A helical minibinder against a bacterial peroxiredoxin

The target is a thioredoxin-dependent peroxiredoxin from Gammaproteobacteria: MGRQSPIRIGKRVPSLAGITDSGDVLKSDTLLNQWVVIYFYPRDSTPGCTSEAVDFGKLAPRFRKLGCTIVGVSRDSVASHARFREKHALPFTLVADTDETWCTAFDVIHEKVLYGKRHLGVVRSTFLIDPQGVLRAEWRGVKVTGHAQAVLDALQDARKNAG

The starting binder has 68 residues: GLSIEEIKKIVNDRYEDTQDFLDDVLVVLELMQKEKGSEEIKEAIKEVEELMNEVARVHKRIIAILSQ

The two are predicted to dock like this:
């Protein structure tokens, strides 16, 4: 079985819908006319995923000043996302991608090998999408340290080139 | 030798690799839970989660020492 439909820089990302940490539906089309950072992480509440979320949260005012919203995505439930967001006062929406629709569209679920056994897991990835829904930057297999700042820097550069 | 900043980078990188490895273990355990479903697997999941938290605590301690 081949990969799901590919995304790539310079092309529109697919239209998606998902349920958020508040139980509301987020349709990705409502994110048009602004920049969007969508980041995918393996699971709520682990130390790495917590550090990544907090890092983005600290920079969220700067993203907002640049006309950019942040969306976090994992396969955890709505209830898990609600607790995670509340515990860490995260200032952005979390999508509960329990059916893997968003993960599949962005091709972030990949085979990993553990002790010679294969399994599918979410690869920590981030995507920068412009106001027309076009993918402008992507990071796959990221280390958390320094990542949120690198995404902010890329947003600043992408805004200059768009402009 | 290595500077303090180079040592911090190595420690941070190995810490993140360790957390990624433990997360992979959680994924495997969750797959086993779906297939077999047992209290022993649920307990193992909790133990791995606790270990991830302990690794994070020790990592924070080490970085604090290196930052003195």
């Amino acid at each position: 079985m081949g990969r799901q439909s590919p995304i790539r820089i310079g092309k529109r990302v697919p239209s998606l819908a998902g349920i958020t940490d508040s139980g509301d539906v987020l349709k990705s089309d409502t994110l048009l006319n602004q920049w969007v950072v969508i980041y995918f992480y393996p699971r709520d509440s682990t130390p790495g995923c917590t550090s990544e979320a907090v890092d983005f949260g600290k920079l969220a005012p700067r993203f907002r000043k640049l006309g950019c919203t942040i969306v976090g995505v994992s396969r955890d439930s709505v209830a898990s996302h609600a607790r995670f967001r509340e515990k860490h006062a995260l200032p952005f929406t979390l999508v509960a991608d329990t059916d893997e629709t968003w993960c599949t569209a962005f091709d972030v679920i990949h085979e990993k090998v553990l002790y010679g056994k294969r399994h599918l897991g979410v690869v920590r990835s981030t995507f920068l999408i412009d106001p027309q829904g076009v993918l402008r930057a992507e990071w796959r297999g990221v280390k958390v340290t320094g990542h949120a700042q690198a995404v902010l820097d890329a947003l600043q550069d992408a805004r200059k080139n768009a402009g | 030798g290595l500077s303090i900043e180079e040592i911090k980078k190595i420690v941070n990188d190995r810490y993140e690799d360790t957390q990624d490895f433990l997360d992979d273990v959680l994924v495997v355990l969750e797959l086993m839970q779906k297939e077999k479903g047992s209290e022993e697997i649920k307990e193992a999941i909790k133990e791995v989660e606790e270990l991830m938290n302990e690794v994070a605590r020790v990592h924070k301690r080490i970085i604090a020492i290196l930052s003195q």

The site combines a target loop running from P42 to T46, P47 at the start of a helix, a stretch from K112 to H119, and a second loop carrying K143, V144 and T145. The binder lays its first helix across this surface. Binder E16 and D17 meet the K143 loop, D24 pairs with target K112, and E30 pairs with target R43. Binder F21, V25 and V28 gather around target L114, while M52 and A56 on the second helix cover target P47.

All structures here are computed, and each change in binding is a structure prediction model's assessment of the interface rather than a measurement. Each mutant is compared with its parent, the best design up to that point.

The first mutant, E49R, is predicted to boost binding. The glutamate, on the binder's second helix, has no persistent partner on the target. The arginine sits near target R43, which would ordinarily be repulsive, and binder D23 gains a backbone hydrogen bond with R43. The helix may settle better against this loop, but the contacts offer no clear explanation. E49R is carried forward.

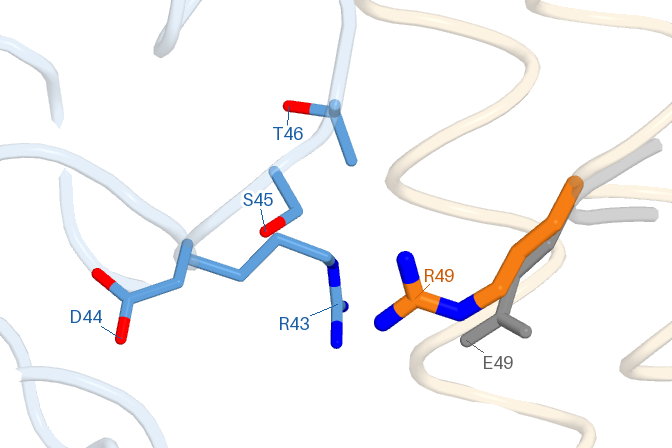
E49R beside target R43, D44, S45 and T46, with the old side chain in gray, the new one in orange and target residues in blue. The close-ups each come from a single predicted structure, whose polar contacts are dashed; the discussion ignores those that don't recur across predictions.

D17Y is predicted to destabilize the complex severely. The aspartate forms a salt bridge with target K143, whereas the tyrosine finds nothing to hold. A turn along the helix, binder F21 also loses touch with target L114. Removing the charge pair seems to loosen more than the one position, and the parent keeps D17.

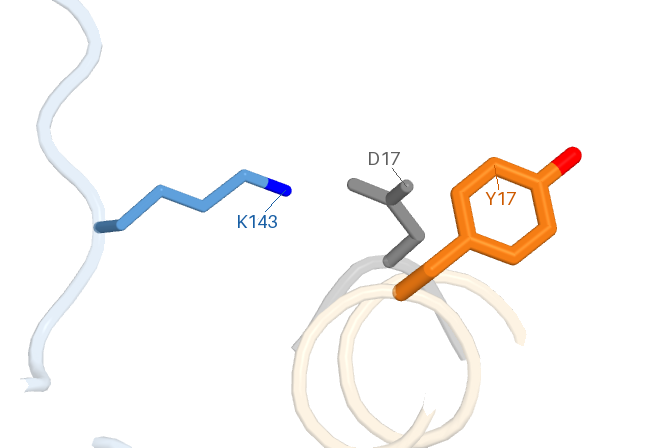
D17Y with target K143.

With D24K, predicted affinity decreases sharply. The parent's aspartate pairs with target K112, and the mutation puts a lysine opposite that lysine. The model cannot place the mutant with confidence, so its contacts cannot be interpreted, but turning an attraction into a repulsion is the likely cause.

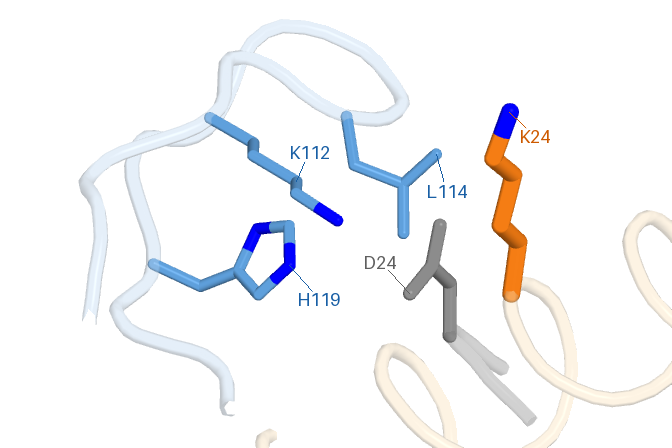
D24K with target K112, L114 and H119.

The double mutant D13E+M52Q is computed to be unfavorable. Binder D13 only grazes target K143, and the glutamate makes no lasting contact. M52 lies across target T46 and P47, while the more polar glutamine keeps only P47. Binder D20 picks up a salt bridge to K143, but D23 loses its salt bridge and hydrogen bond with R43. Poorer nonpolar coverage at 52 is a plausible cause, though the two mutations cannot be separated.

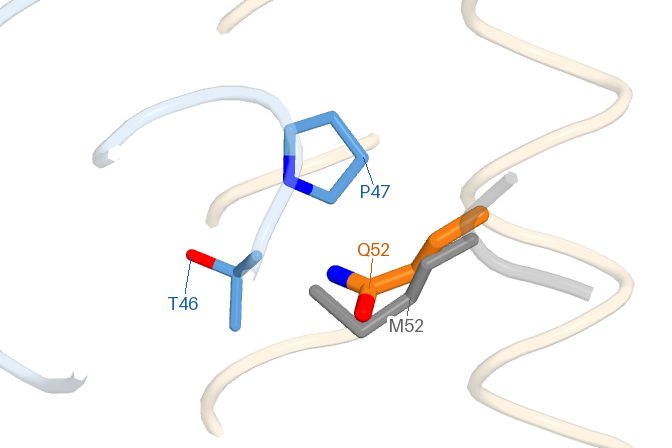
M52Q with target T46 and P47.

E16V is predicted to diminish binding. The glutamate rests against target K143 and V144 and hydrogen bonds to the backbone of V144 and T145, as well as to the T145 side chain. Valine touches target G48 and V144 but cannot accept hydrogen bonds. Binder D13 steps in to bond with T145, apparently without making up the loss, and D23 and L26 give up contacts with target R43.

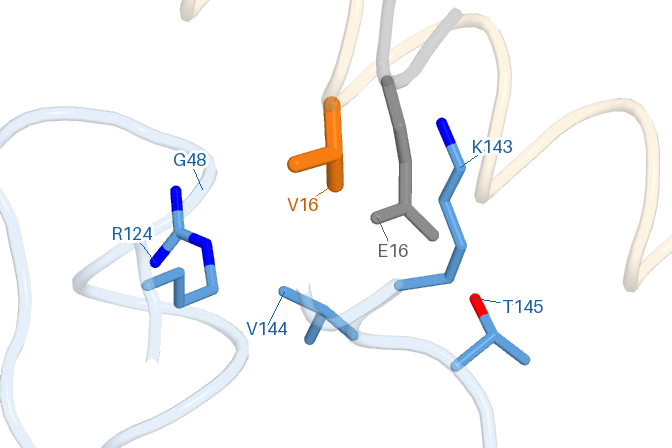
E16V with target G48, R124, K143, V144 and T145.

Predicted affinity decreases with D24Y. The tyrosine leans on target H119 in place of the salt bridge to K112, and binder F21 comes away from target L114. There is no charge repulsion this time, which suggests that the aspartate's attraction to K112 is valuable in itself.

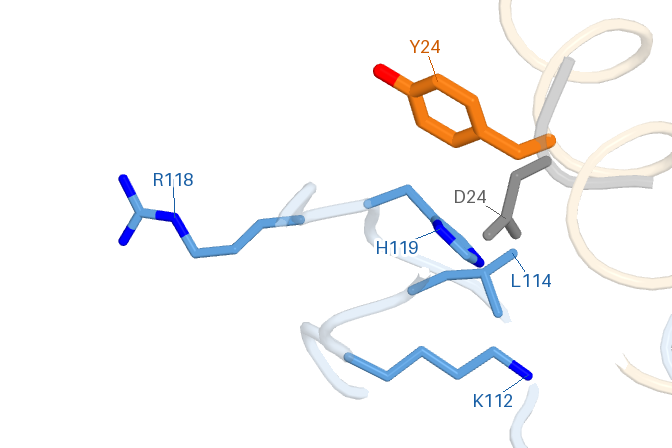
D24Y with target K112, L114, R118 and H119.

R49N is predicted to destabilize the complex. Asparagine removes the positive charge near target R43 but makes no regular contact of its own, and the backbone hydrogen bond between binder D23 and R43 disappears again. Arginine thus outperforms both an acidic and a neutral residue here, so its benefit probably involves more than removing the original glutamate.

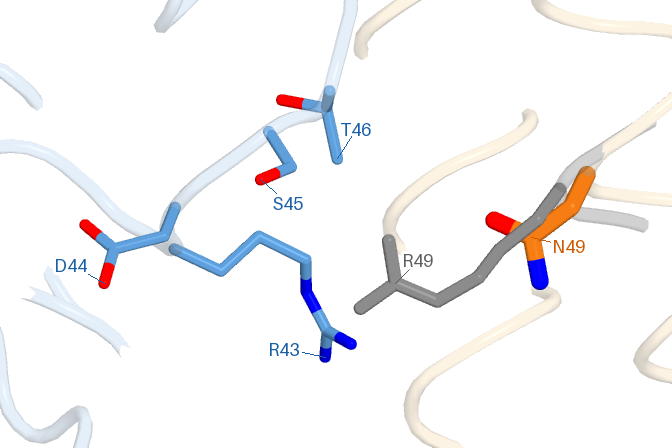
R49N with target R43, D44, S45 and T46.

D23L is predicted to stabilize the complex. The aspartate has a salt bridge and a backbone hydrogen bond with target R43; leucine gives these up and nestles against P42 and R43. Elsewhere, binder N12 reaches target T145, and V28 and E35 reach target K117, although L26 slips off R43. The proline ring and the aliphatic part of the arginine plausibly suit a nonpolar neighbor better than a charged one. The parent is now E49R+D23L.

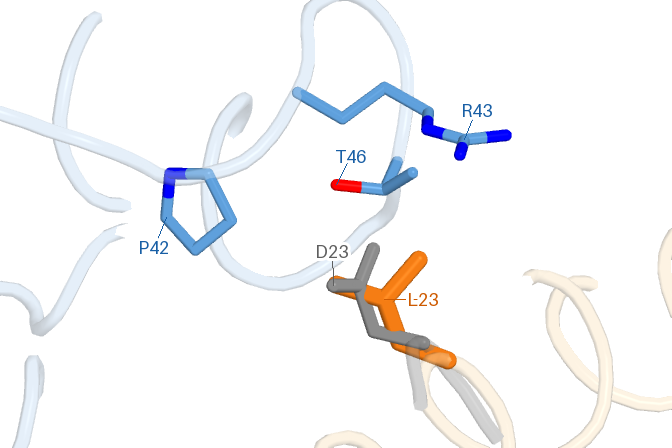
D23L with target P42, R43 and T46.

L23Y+L26F leaves predicted affinity essentially unchanged. Tyrosine keeps the leucine's contacts with target P42 and R43 and extends to T46, while binder M52 loses T46. At 26, phenylalanine only brushes R43, as leucine does. There appears to be room for the rings but no net reward, and both leucines stay.

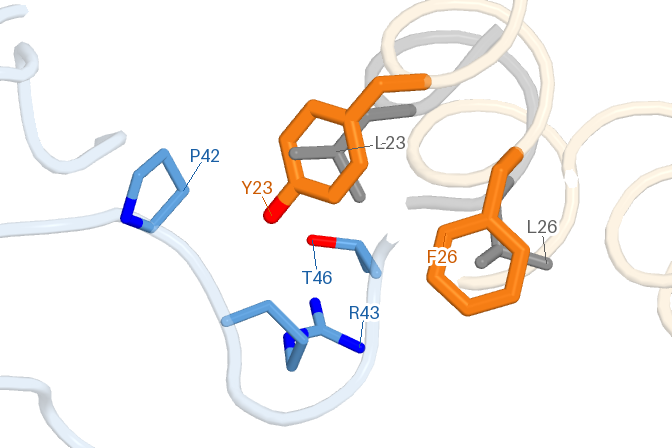
L23Y+L26F with target P42, R43 and T46.

E30Y is computed to be strongly unfavorable. The tyrosine lies against target R43 but cannot replace the glutamate's salt bridge. Binder L23 shifts from R43 to T46, V27 leaves target H119, and R49 gains a hydrogen bond to the backbone of target S45. With D23 already gone, this mutation takes away the remaining acidic partner of R43, which probably accounts for the drop.

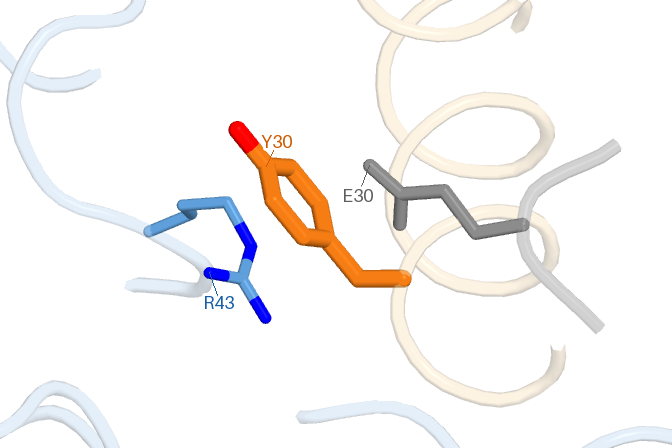
E30Y with target R43.

V27D+E30Y is predicted to boost binding. Y30 again lies against target R43, but position 27, formerly a valine touching target H119, now supplies an aspartate that forms a salt bridge with the arginine. Binder D20 also pairs with target R124, and L26 returns to R43, while the E35 bridge to target K117 is lost.

Since E30Y alone fares so badly on the same parent, V27D is what rescues it. The likely reading is that R43 needs a carboxylate, and that supplying one from 27 frees position 30 for an aromatic ring. V27D is not tested alone, so the tyrosine's own contribution is uncertain. Both mutations join the parent.

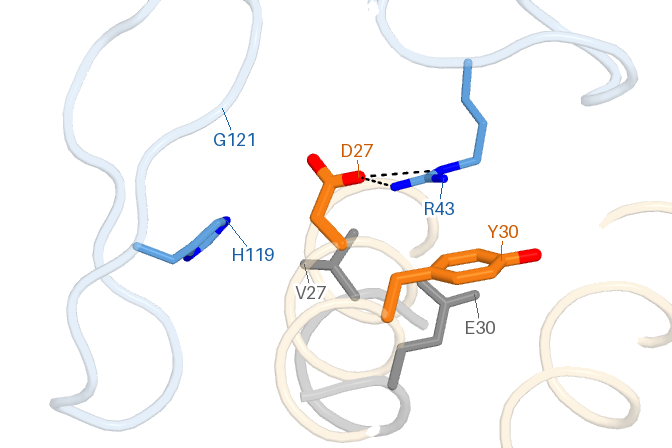
V27D+E30Y with target R43, H119 and G121.

K36E is computed to be neutral. The position lies in a binder loop, and neither lysine nor glutamate engages the target. Neighboring E35 regains its salt bridge with target K117 and binder D27 touches target H119, with no evident benefit. The parent retains K36.

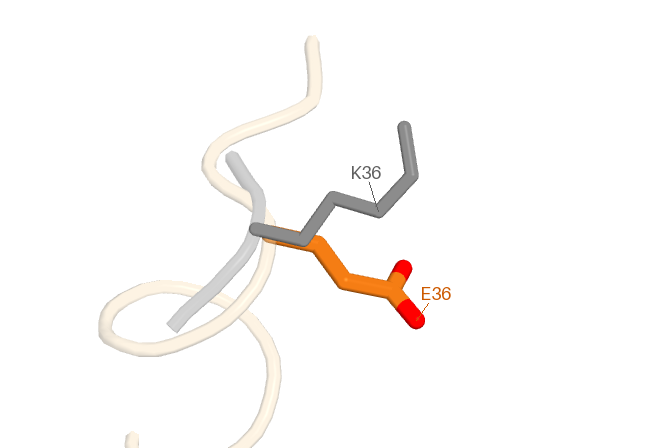
K36E, with no target residue close enough to be drawn.

Predicted affinity holds about level with E16D+D17E. The shorter aspartate at 16 reproduces the glutamate's hydrogen bonds to target V144 and T145, and the longer glutamate at 17 keeps the salt bridge with K143 while also lying along it. At least in this combination, the carboxylates seem to matter more than side chain length. The swap is not adopted.

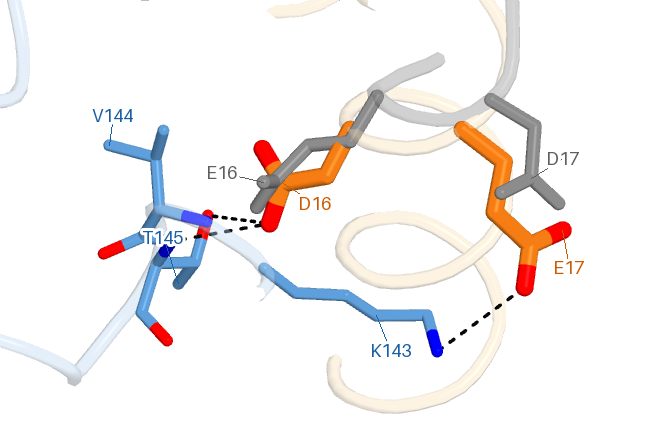
E16D+D17E with target K143, V144 and T145.

N53D makes no appreciable difference to predicted binding. Asparagine and aspartate are alike in shape, and each only skims target P47 from the binder's second helix. The added charge finds no partner and the other contacts are undisturbed, so N53 remains.

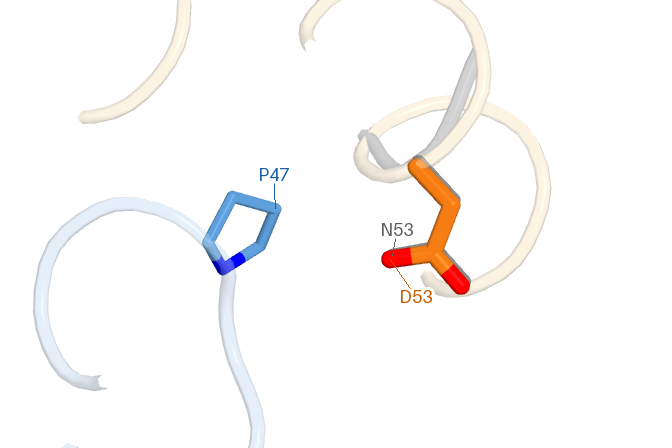
N53D with target P47.

D24F is predicted to diminish binding greatly. Phenylalanine contacts target K117 and H119, but the salt bridge to K112 is gone. Binder V25 and V28 both lose target L114, and D20 parts from target R124. As with tyrosine, a ring is a poor substitute for the acid, and the wider losses suggest that D24 helps hold this part of the helix in place.

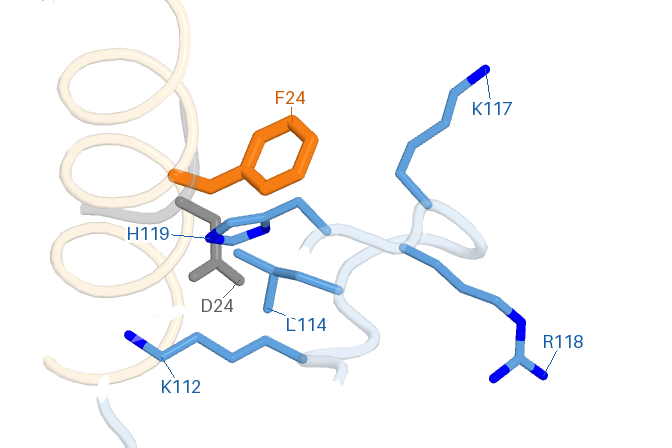
D24F with target K112, L114, K117, R118 and H119.

D20M+A56R is predicted to destabilize the complex. Methionine abandons the aspartate's salt bridge with target R124 and gains no consistent contact, while arginine at 56 touches target P47 just as alanine does. The lost charge pair is the more visible explanation, but a bulky cation beside the proline could also contribute, and neither mutation is tested separately.

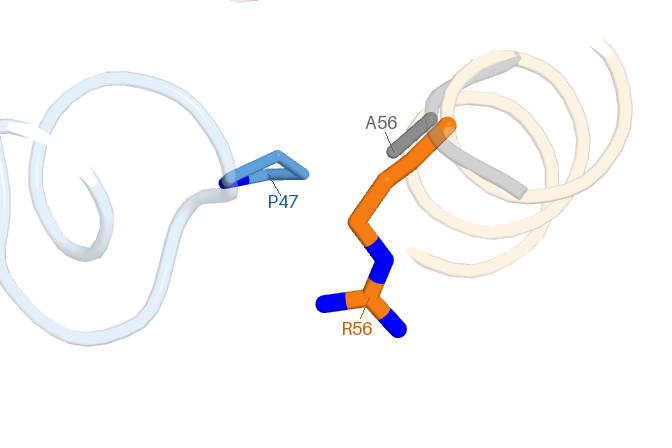
A56R with target P47.

With E16L, predicted affinity decreases steeply. Leucine only skirts target K143, V144 and T145, and all the glutamate's hydrogen bonds to that loop vanish. A new contact between binder F21 and target Y115 does not compensate. Together with the valine mutant, this suggests that the loop's backbone NH groups and threonine hydroxyl need a hydrogen bond acceptor.

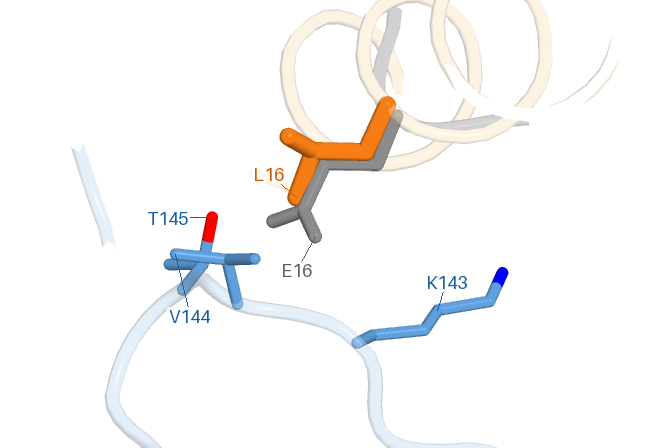
E16L with target K143, V144 and T145.

The best design overall is D23L+V27D+E30Y+E49R. Its interface is modelled with confidence, and its predicted binding is much stronger than that of the starting binder.

Its sequence is: GLSIEEIKKIVNDRYEDTQDFLLDVLDVLYLMQKEKGSEEIKEAIKEVRELMNEVARVHKRIIAILSQ

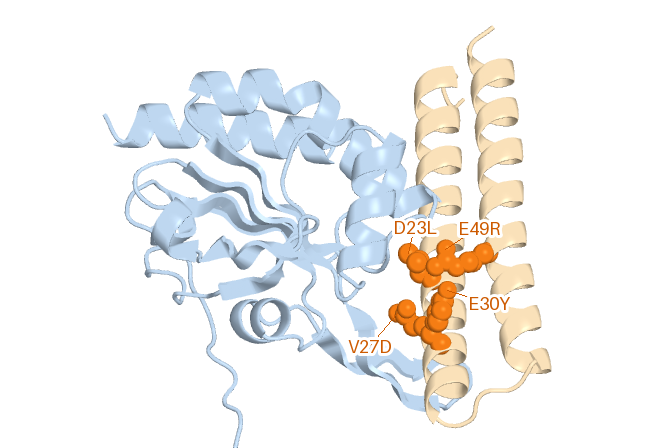
The final complex, with the target in pale blue, the binder in pale orange and the side chains that differ from the start as orange spheres.

What the predictions favor against this target is a helix with carboxylates placed at specific sites. Binder position 16 needs one for the V144 and T145 backbone, 17 for target K143, and 24 for target K112. The acid at 20, facing target R124, is probably worth keeping, although that evidence comes from a double mutant. Target R43 wants an acidic partner too, and the best arrangement found is D27 with Y30 alongside.

Between these charges, the predictions favor leucine over aspartate at binder 23, against target P42 and T46. Binder F21, V25 and V28 cover target L114, and M52 and A56 cover target P47, though none of these is tested singly. Arginine is preferred at 49, where in the final model it hydrogen bonds to the backbone of target S45 despite the nearby R43. The changes tried at 36 and 53 matter little.

The things to avoid are aliphatic residues at binder 16, tyrosine at 17, a positive charge or a ring at 24, and any combination that leaves target R43 without an acid.